The starting point here was a 66-residue, three-helix minibinder, modelled against the HTH deoR-type domain-containing protein from Actinomycetes. DeoR-type domains of this kind are best known as the DNA-binding parts of bacterial transcription regulators.

Target sequence: MERQHYLIERLSASRGRLTHRRLADELGVTERTIARDIERLTHSGVPITVVPRRGGGATIEDIAPTGLIELNLPEIAVLMASLAAVGPTVSESATSAMNKLATALASSARAR
Starting design: SEEKRRFVRLVVEIARELVEKAIELNESEEAIEEIMKALRRAARTFAENGFYEDAEEILRLILRLA

Folding the sequences together gives this model.
């Protein structure tokens, strides 16, 4: 089973912190199993943030920095124009940001 | 160069979606003006860099908001 793939997808999609308990419940495994999976993912270079807790516990906050931003249409337009103005030799990050703007616009079409 | 063309097409796609959403959501006159200003800026950038057909397509999209 591709439990590690599920963990990456679940942590990436989360809008908040996910505890080992919550993940264990979702997957039908123990918290220890989740902790081991997280350690293996971290060792292989997955950018997982672990927050130390009092009492020796740790929780997973995000697989990558979570940044939820709300943008209205004028803000998206301005960002698009600014990224375009940087020029044709746009970095990978600029292209990724542009793709995220496109996806956001397409997603609101579904809400109809 | 193919990377550039892909990026340019993505910008035009976003411009089209912006126009469609602005009409669909009945955006305020102020919001429409801001969107049009941004689209004109993008069209100018493309024209200055030789992407004339794409610049013209963006200008045609702006007309839908007028």
């Amino acid at each position: 089973m591709e439990r590690q793939h599920y963990l990456i997808e679940r942590l990436s999609a989360s809008r908040g912190r996910l505890t080992h308990r919550r993940l264990a419940d979702e997957l039908g495994v123990t918290e220890r199993t989740i902790a081991r999976d997280i350690e293996r993912l971290t060792h292989s270079g997955v950018p997982i943030t672990v927050v130390p807790r009092r009492g020796g516990g740790a929780t997973i906050e995000d697989i990558a920095p979570t940044g939820l931003i709300e943008l209205n249409l004028p803000e998206i337009a301005v960002l698009m124009a600014s990224l375009a103005a940087v020029g044709p030799t746009v970095s990978e990050s600029a292209t990724s940001a542009m793709n995220k703007l496109a996806t956001a616009l397409a997603s609101s079409a579904r809400a109809r | 160069s193919e990377e550039k063309r892909r990026f340019v097409r993505l910008v035009v796609e976003i411009a089209r979606e912006l126009v469609e959403k602005a009409i669909e959501l009945n955006e305020s006159e102020e919001a429409i003006e801001e969107i049009m200003k941004a689209l004109r800026r993008a069209a100018r950038t493309f024209a200055e860099n030789g992407f004339y057909e794409d610049a013209e397509e963006i200008l045609r999209l702006i007309l839908r908001l007028a």

The binder sat with its first two helices against the target, and the third contributed no contacts. Helix 1 did most of the work. F7, L10, V11, I14 and L18 ran along it as a greasy stripe, facing target residues such as M80, A84, M98, A102 and L105. Near its ends, K4 touched the target's P88 and K21 reached the target's L73, L105 and S108. Helix 2 added I35 against the target's L73, P74 and A77, with A38, R41 and A42 further along near A77, M80 and A81. The target's surface is mostly alanine, leucine, valine and methionine, so it is oily and fairly smooth. All the structures and binding effects below are computed estimates, and only experiments could confirm them.

The first candidate carried two helix 1 mutations, L10V and L18F. Together they are expected to reduce affinity by a large margin, so the starting design stayed the incumbent. In the incumbent, L10 rested on the target's M98 and N99, while L18 was buried among the target's L73, I76, A77 and L105. The model of the new pair never settled into a trustworthy placement, so there are no new contacts to compare. One plausible reason is that phenylalanine is bulkier than leucine and may not fit so enclosed a spot, but the pair was not separated.

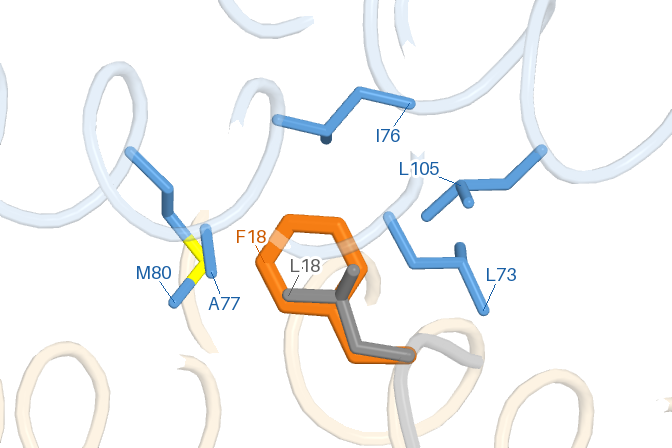
Close-up of L18F, with the old side chain in gray, the new one in orange and the target's L73, I76, A77, M80 and L105 in blue. Here and below, any dashes link polar atoms that lie close in one sampled model; the discussion ignores those that don't recur across predictions.

Next came I14V, K21R and A38S, spread over helices 1 and 2. Predicted binding was plainly stronger, and this candidate became the incumbent with all three mutations carried forward. V14 kept its hold on the target's M80, M98 and A102 but let go of L105. R21 stayed on the target's L73 and swapped L105 and S108 for A109, and S38 still touched A77. Elsewhere, F7 shifted from the target's A84 to L83 and A94, and L18 gained M80. Perhaps the slimmer valine let helix 1 settle more closely, though nothing here shows which of the three mattered.

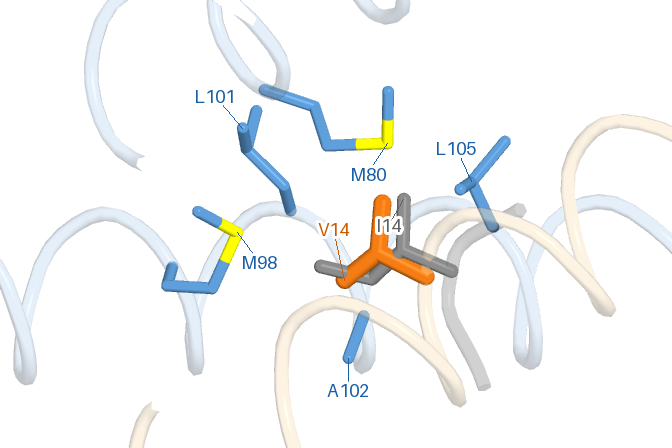
Close-up of I14V beside the target's M80, M98, L101, A102 and L105.

The following candidate combined L10H, E24Y and T45L. Predicted binding was far weaker, and the incumbent held. H10 kept the target's N99 but lost M98. Y24, near the end of helix 1, picked up the target's R112, and L45 on helix 2 lay more fully against A84 and A85. Two of the three positions therefore gained contact while the whole got much worse. Trading an oily side chain for a polar one beside M98 may have hurt, but the contacts don't settle it.

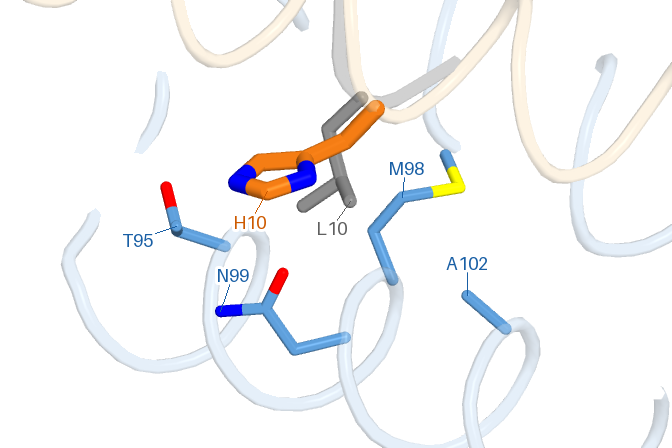
Close-up of L10H beside the target's T95, M98, N99 and A102.

R21K, E27Y and A31Q were then tried together, and the set is expected to reduce affinity, so the incumbent was kept. K21 held the target's L73 and formed a hydrogen bond to S108, in place of R21's contact with A109. In the loop after helix 1, Y27 touched P74 as well as the L73 that E27 already reached, and Q31 also met P74. On paper that is a richer interface, so the contacts do not explain the loss.

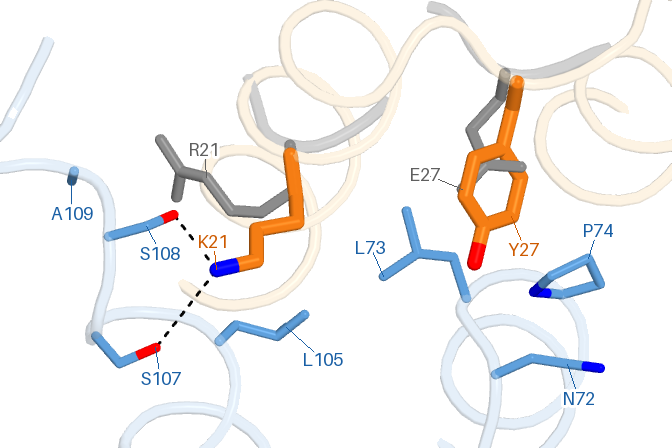
Close-up of R21K and E27Y beside the target's N72, L73, P74, L105, S107, S108 and A109.

Another candidate put V11H, L18P and L25I into helix 1. Predicted binding fell sharply, and the incumbent stayed. V11 had covered the target's M80, A84 and M98, L18 had its pocket of L73, I76, A77, M80 and L105, and L25 only grazed L73. None of the replacements could be placed with confidence. Proline is a poor fit for the middle of a helix, which is probably enough to disturb this one, though H11 also put a polar ring on an oily patch.

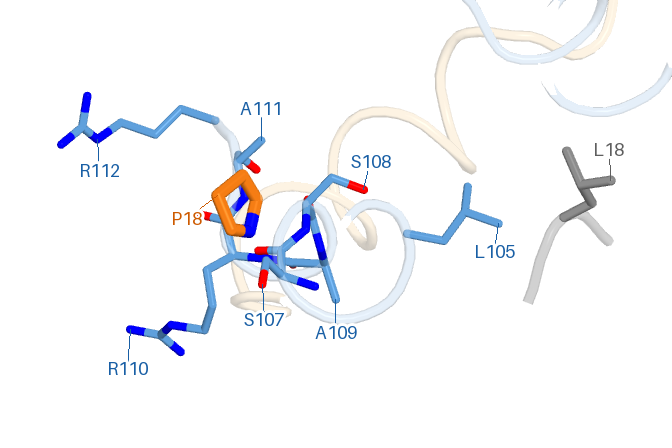
Close-up of L18P, laid onto the earlier design's pose, with the target's L105, S107, S108, A109, R110, A111 and R112.

L18Y came next, paired with I35S on helix 2. This candidate is expected to bind far more weakly than the incumbent, which did not change. L18 and I35 both lean on the target's L73 and A77, one from each helix, so the pair altered two neighboring anchors at once. Again the model gave no reliable placement. A likely reason is that tyrosine is large and carries a hydroxyl while serine is small and polar, and neither resembles the oily side chain it replaced.

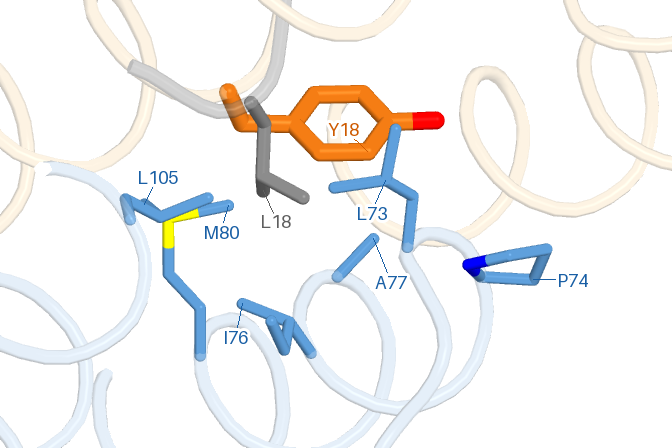
Close-up of L18Y beside the target's L73, P74, I76, A77, M80 and L105.

With L18G, L39Y and R41M, predicted binding was weaker, though not drastically so, and the incumbent remained. G18 kept only a faint touch on the target's L73 and L105, having lost I76, A77 and M80. Y39 on helix 2 added A77 to the M80 contact that L39 already made, while M41 had a looser hold on A81 than R41. V14 and A15 picked up L101 and M80 respectively. The simplest inference is that glycine has no side chain to fill the space leucine occupied, but three mutations moved together.

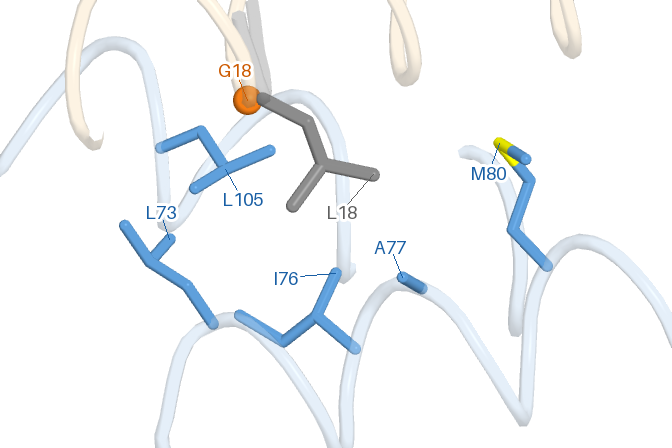
Close-up of L18G beside the target's L73, I76, A77, M80 and L105.

F7Y and E17L, both on helix 1, made up the next candidate. The pair is expected to enhance affinity by a clear step, so it became the incumbent, carrying both mutations on top of I14V, K21R and A38S. F7 had touched the target's L83, V90, A94, T95 and M98. Y7 kept the last four, added V86, and made a hydrogen bond to the backbone of L83. L17 gained A102 while keeping the L105 and A106 that E17 had touched. Nearby, E3 reached V90, and K4 met V86 and hydrogen-bonded to the backbone of G87, while R21 let go of A109. Tyrosine keeps the aromatic ring and adds a polar group, and leucine suits an oily surface better than a charged glutamate, so either change could have helped.

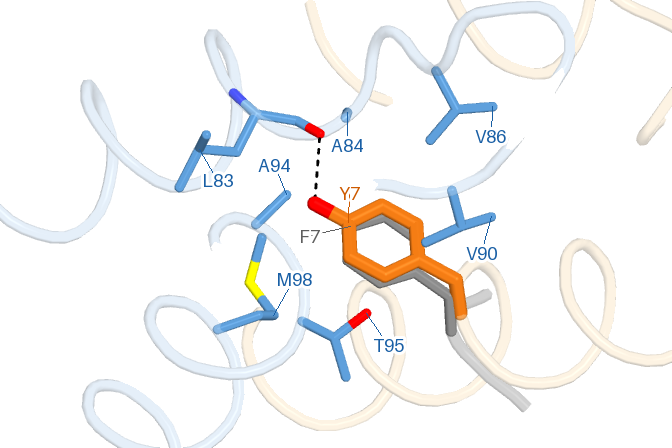
Close-up of F7Y beside the target's L83, A84, V86, V90, A94, T95 and M98.

V11T and T45Q followed, and predicted binding was about level with the incumbent, which was kept. T11 held the target's M80 and M98 but lost A84, and Q45 still covered A84 and A85 from helix 2. K4 lost V86 and A42 lost A81. Threonine is close to valine in size, which may be why so little changed.

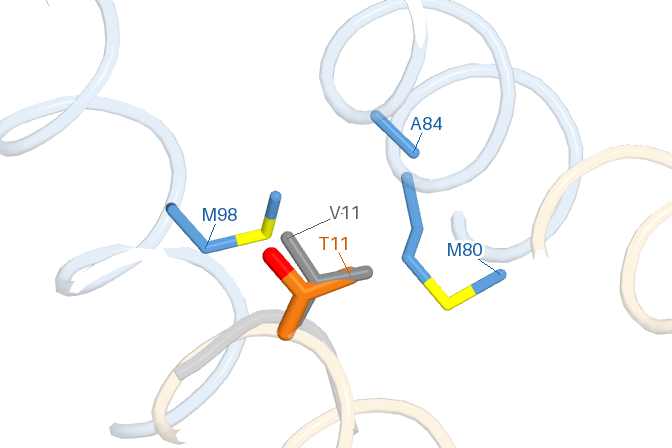
Close-up of V11T beside the target's M80, A84 and M98.

The next two mutations were L10F and L17V. Predicted binding dropped a long way, and the incumbent stood. F10 kept the target's M98 and N99 and even added A102. V17, being shorter, held only L105 and gave up A102 and A106. L18 lost I76 and M80, and T45 lost A84, while A15 gained M80 and R41 found a hydrogen bond to the backbone of V78. The weakened grip of L18 suggests that the helix shifted, perhaps to make room for the larger ring at position 10.

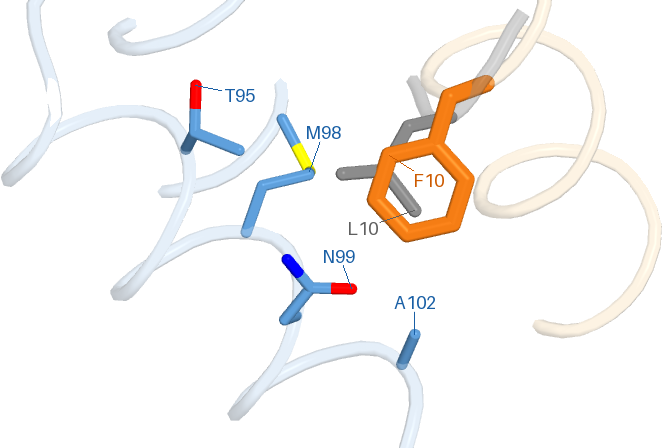
Close-up of L10F beside the target's T95, M98, N99 and A102.

L17F was tried with I35Y and F46L on helix 2. The trio is expected to reduce affinity severely, so the incumbent was unchanged. F17 touched the same target residues as L17: A102, L105 and A106. Y35 kept L73 and P74 but lost A77, and L46 had a fainter hold on A84 than F46. V11 also lost M80 and M98, and E3 lost V90. Extra bulk at positions 17 and 35 may have pushed the helices out of place, which would fit V11's losses, but the blame can't be divided.

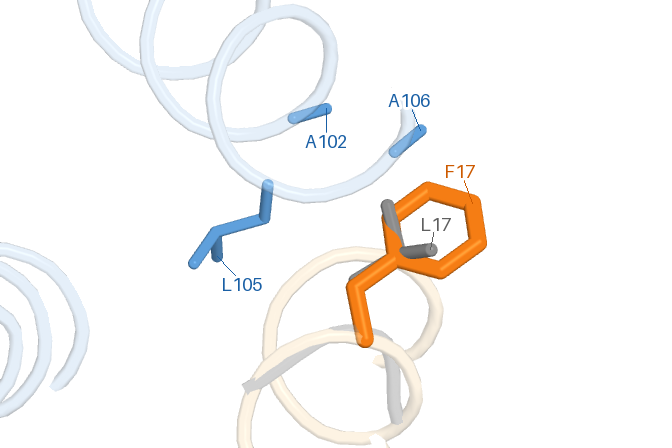
Close-up of L17F beside the target's A102, L105 and A106.

V19A, on helix 1, was then paired with T45Q. Predicted binding was essentially the same, and the incumbent carried on. Neither V19 nor A19 had a steady contact with the target, and Q45 kept A85 but not A84. R41 lost its hydrogen bond to the target's S82, and A42 lost A81. A residue that doesn't face the target would be expected to matter little for direct contact, which fits this result.

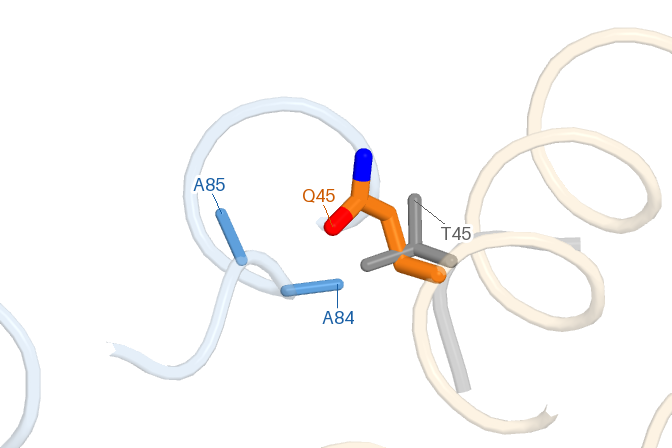
Close-up of T45Q beside the target's A84 and A85.

L10M, E34Q and R41L formed the next candidate. Predicted binding was weaker, and the incumbent survived. M10 still met the target's M98 and N99, and Q34 still met P74. L41 mostly let go of A81 and could not replace R41's hydrogen bond to S82. Further up helix 1, K4 lost V86 and its hydrogen bond to the backbone of G87, and E3 lost V90. Losing arginine's polar reach may have contributed, but the S82 bond was also missing from the previous, roughly neutral candidate, so it can't be the whole story.

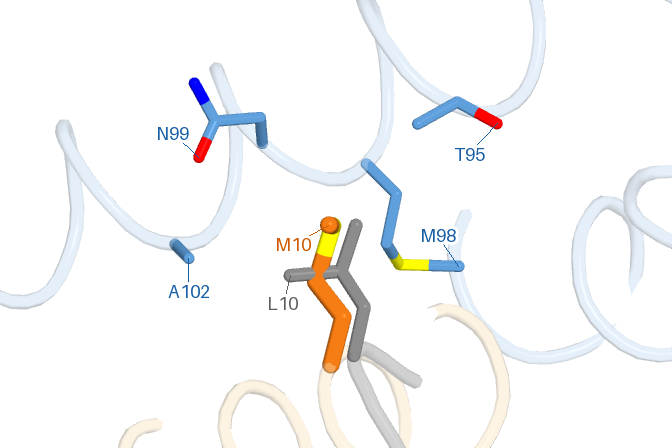
Close-up of L10M beside the target's T95, M98, N99 and A102.

V19A returned, this time with E56A on helix 3. Affinity is expected to be about unchanged, and the incumbent was retained. Neither position touched the target before or after, and the only listed loss was K4's contact with V86. Both side chains got smaller at no visible cost, as might be expected away from the interface.

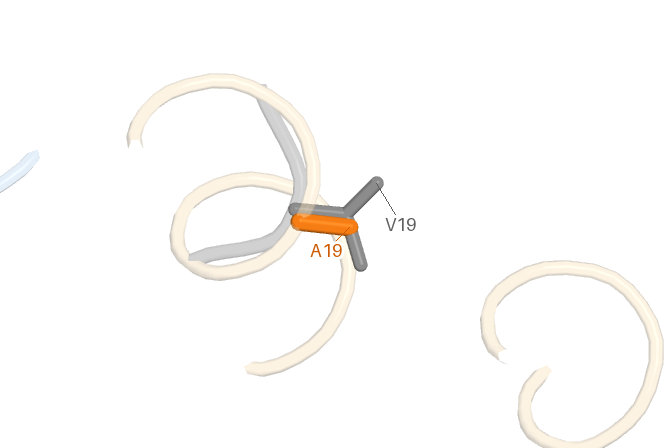
Close-up of V19A, with no target residue near enough to be drawn.

L10K and L25K placed two lysines on helix 1. Predicted binding came out about equal to the incumbent's, so nothing was carried forward. K10 kept the target's M98 and dropped N99. L25 had touched R112, while K25 only brushed L73. V14 gained L101, R21 gained A109, and E3 lost V90. Lysine is long and flexible, so it may keep its oily part near M98 while its charge stays in water.

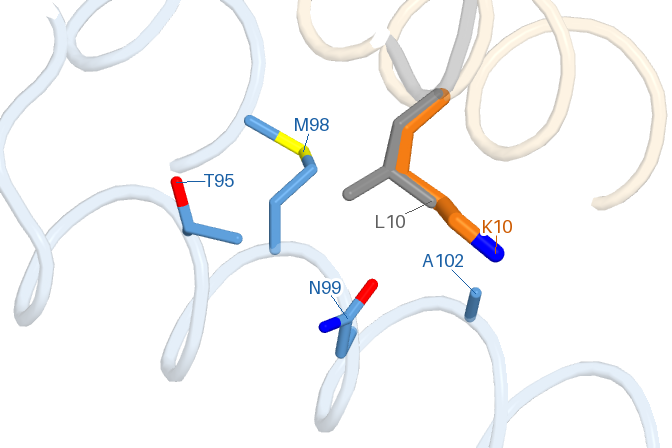
Close-up of L10K beside the target's T95, M98, N99 and A102.

E3L, L18R and I35L were combined next. Predicted binding was far weaker, and the incumbent kept its place. E3 had touched the target's V90, L18 its usual pocket, and I35 the trio L73, P74 and A77. No dependable placement emerged for the new version. The likeliest inference is that a charged arginine is badly suited to the oily pocket around L18, though the other two mutations can't be cleared.

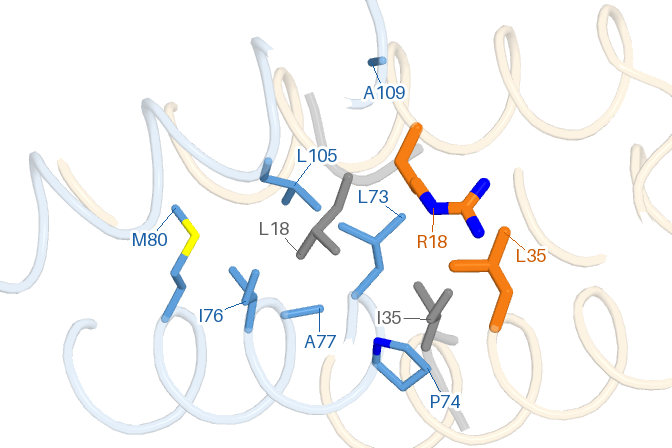
Close-up of L18R and I35L beside the target's L73, P74, I76, A77, M80, L105 and A109.

E27F in the loop and A42K on helix 2 came as a pair. Together they are expected to reduce affinity greatly, and the incumbent was kept. F27 added the target's P74 to L73. K42 touched M80 as well as A81 and formed hydrogen bonds to the backbone of M80 and L83. Meanwhile R41 lost A81, T45 lost A84 and R21 lost L105. Lysine is much larger than alanine and may have wedged helix 2 away from the target, which would make its new bonds a poor trade.

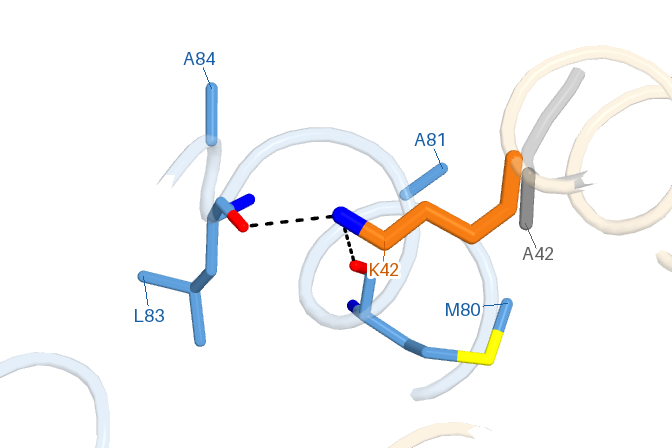
Close-up of A42K beside the target's M80, A81, L83 and A84.

L10Y and V11K changed two adjacent residues on helix 1. Predicted binding was much weaker, leaving the incumbent as it was. Y10 added the target's T95 to M98 and N99. K11 kept M80 and M98, lost A84, and hydrogen-bonded to the backbone of M80 and L83. The cost showed up elsewhere: L18 and L39 both lost M80, and E3 lost V90. A long, charged side chain in place of compact valine may have disturbed the close fit around M80.

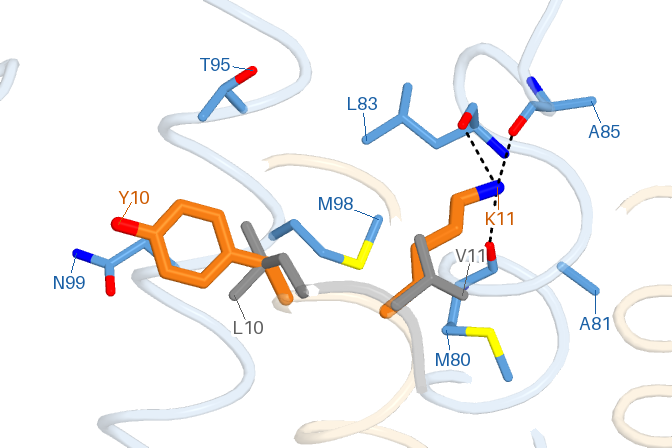
Close-up of V11K and L10Y beside the target's M80, A81, L83, A85, T95, M98 and N99.

E3Y, E27Y and E34L replaced three glutamates at once. Predicted binding was weaker, and the incumbent was not displaced. Y3 moved from the target's V90 to G87, Y27 added P74 to L73, and L34 stayed on P74. K4 lost both V86 and its hydrogen bond to the backbone of G87, and R41 lost its bond to S82. A bulky tyrosine at position 3 may have crowded K4 away from G87, since both now sought the same spot.

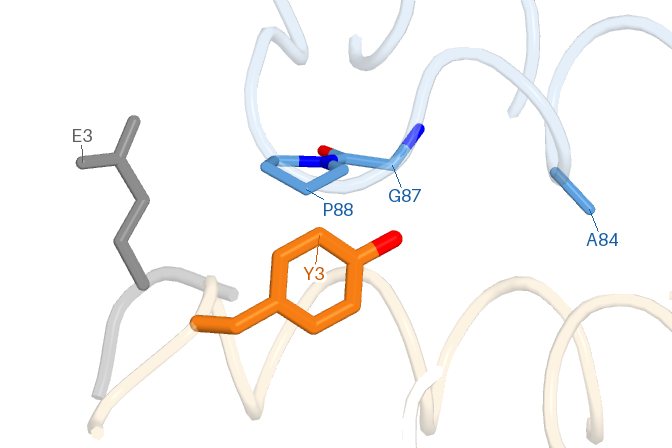
Close-up of E3Y, with the old binder laid onto the new pose, beside the target's A84, G87 and P88.

That leaves the F7Y and E17L candidate as the overall best. It differs from the starting design by F7Y, I14V, E17L, K21R and A38S, and its predicted binding is far stronger than the start's.

Final design: SEEKRRYVRLVVEVARLLVERAIELNESEEAIEEIMKSLRRAARTFAENGFYEDAEEILRLILRLA

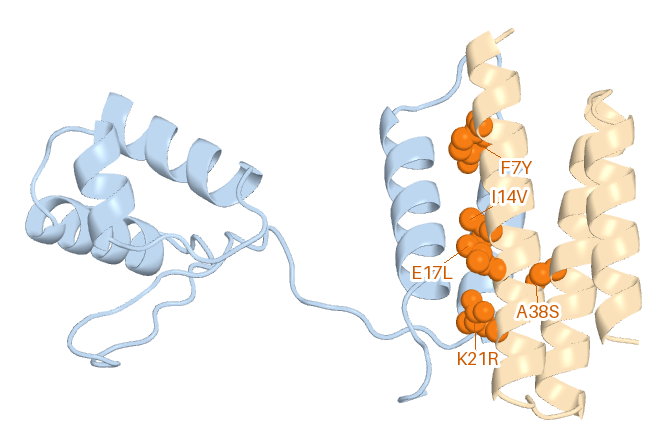
The whole final complex, with the target in pale blue, the binder in pale orange, and the side chains that differ from the start as orange spheres.

So what does this target want from a binder? The predictions favor an oily stripe on helix 1, and its center is L18. Phenylalanine, tyrosine, proline, glycine and arginine all did worse there. Each had company, but the pattern is consistent, so keep leucine. I35 on helix 2 covers part of the same patch, and serine, tyrosine and leucine there all came in strongly losing combinations, so isoleucine is the safe choice.

Position 11 wants something compact. Valine and threonine scored alike, while histidine and lysine appeared only in large losses. Valine at 14 and leucine at 17 both arrived with improvements, and valine or phenylalanine at 17 came with big drops. Position 10 is harder to read: lysine was tolerated, yet valine, histidine, phenylalanine, methionine and tyrosine all sat in weaker candidates, so contact with M98 alone doesn't predict success.

At the other end of helix 1, Y7 pairs an aromatic ring with a hydrogen bond to the backbone of L83. K4 was never mutated, but its bond to the backbone of G87 vanished in two of the weaker candidates, so it seems wise to leave its surroundings alone, E3 included. R21 is also worth keeping, since its one replacement, lysine, came in a weaker set.

On helix 2, keep A42 small and R41 as arginine, with the caution that neither was tested alone. T45 accepts glutamine, and V19 and E56 look free to change. Finally, avoid adding aromatics at E27 just to gain contact with P74: every candidate that did so was predicted to bind more weakly. More contact was often not better here, and keeping the two helices snugly seated seems to matter more.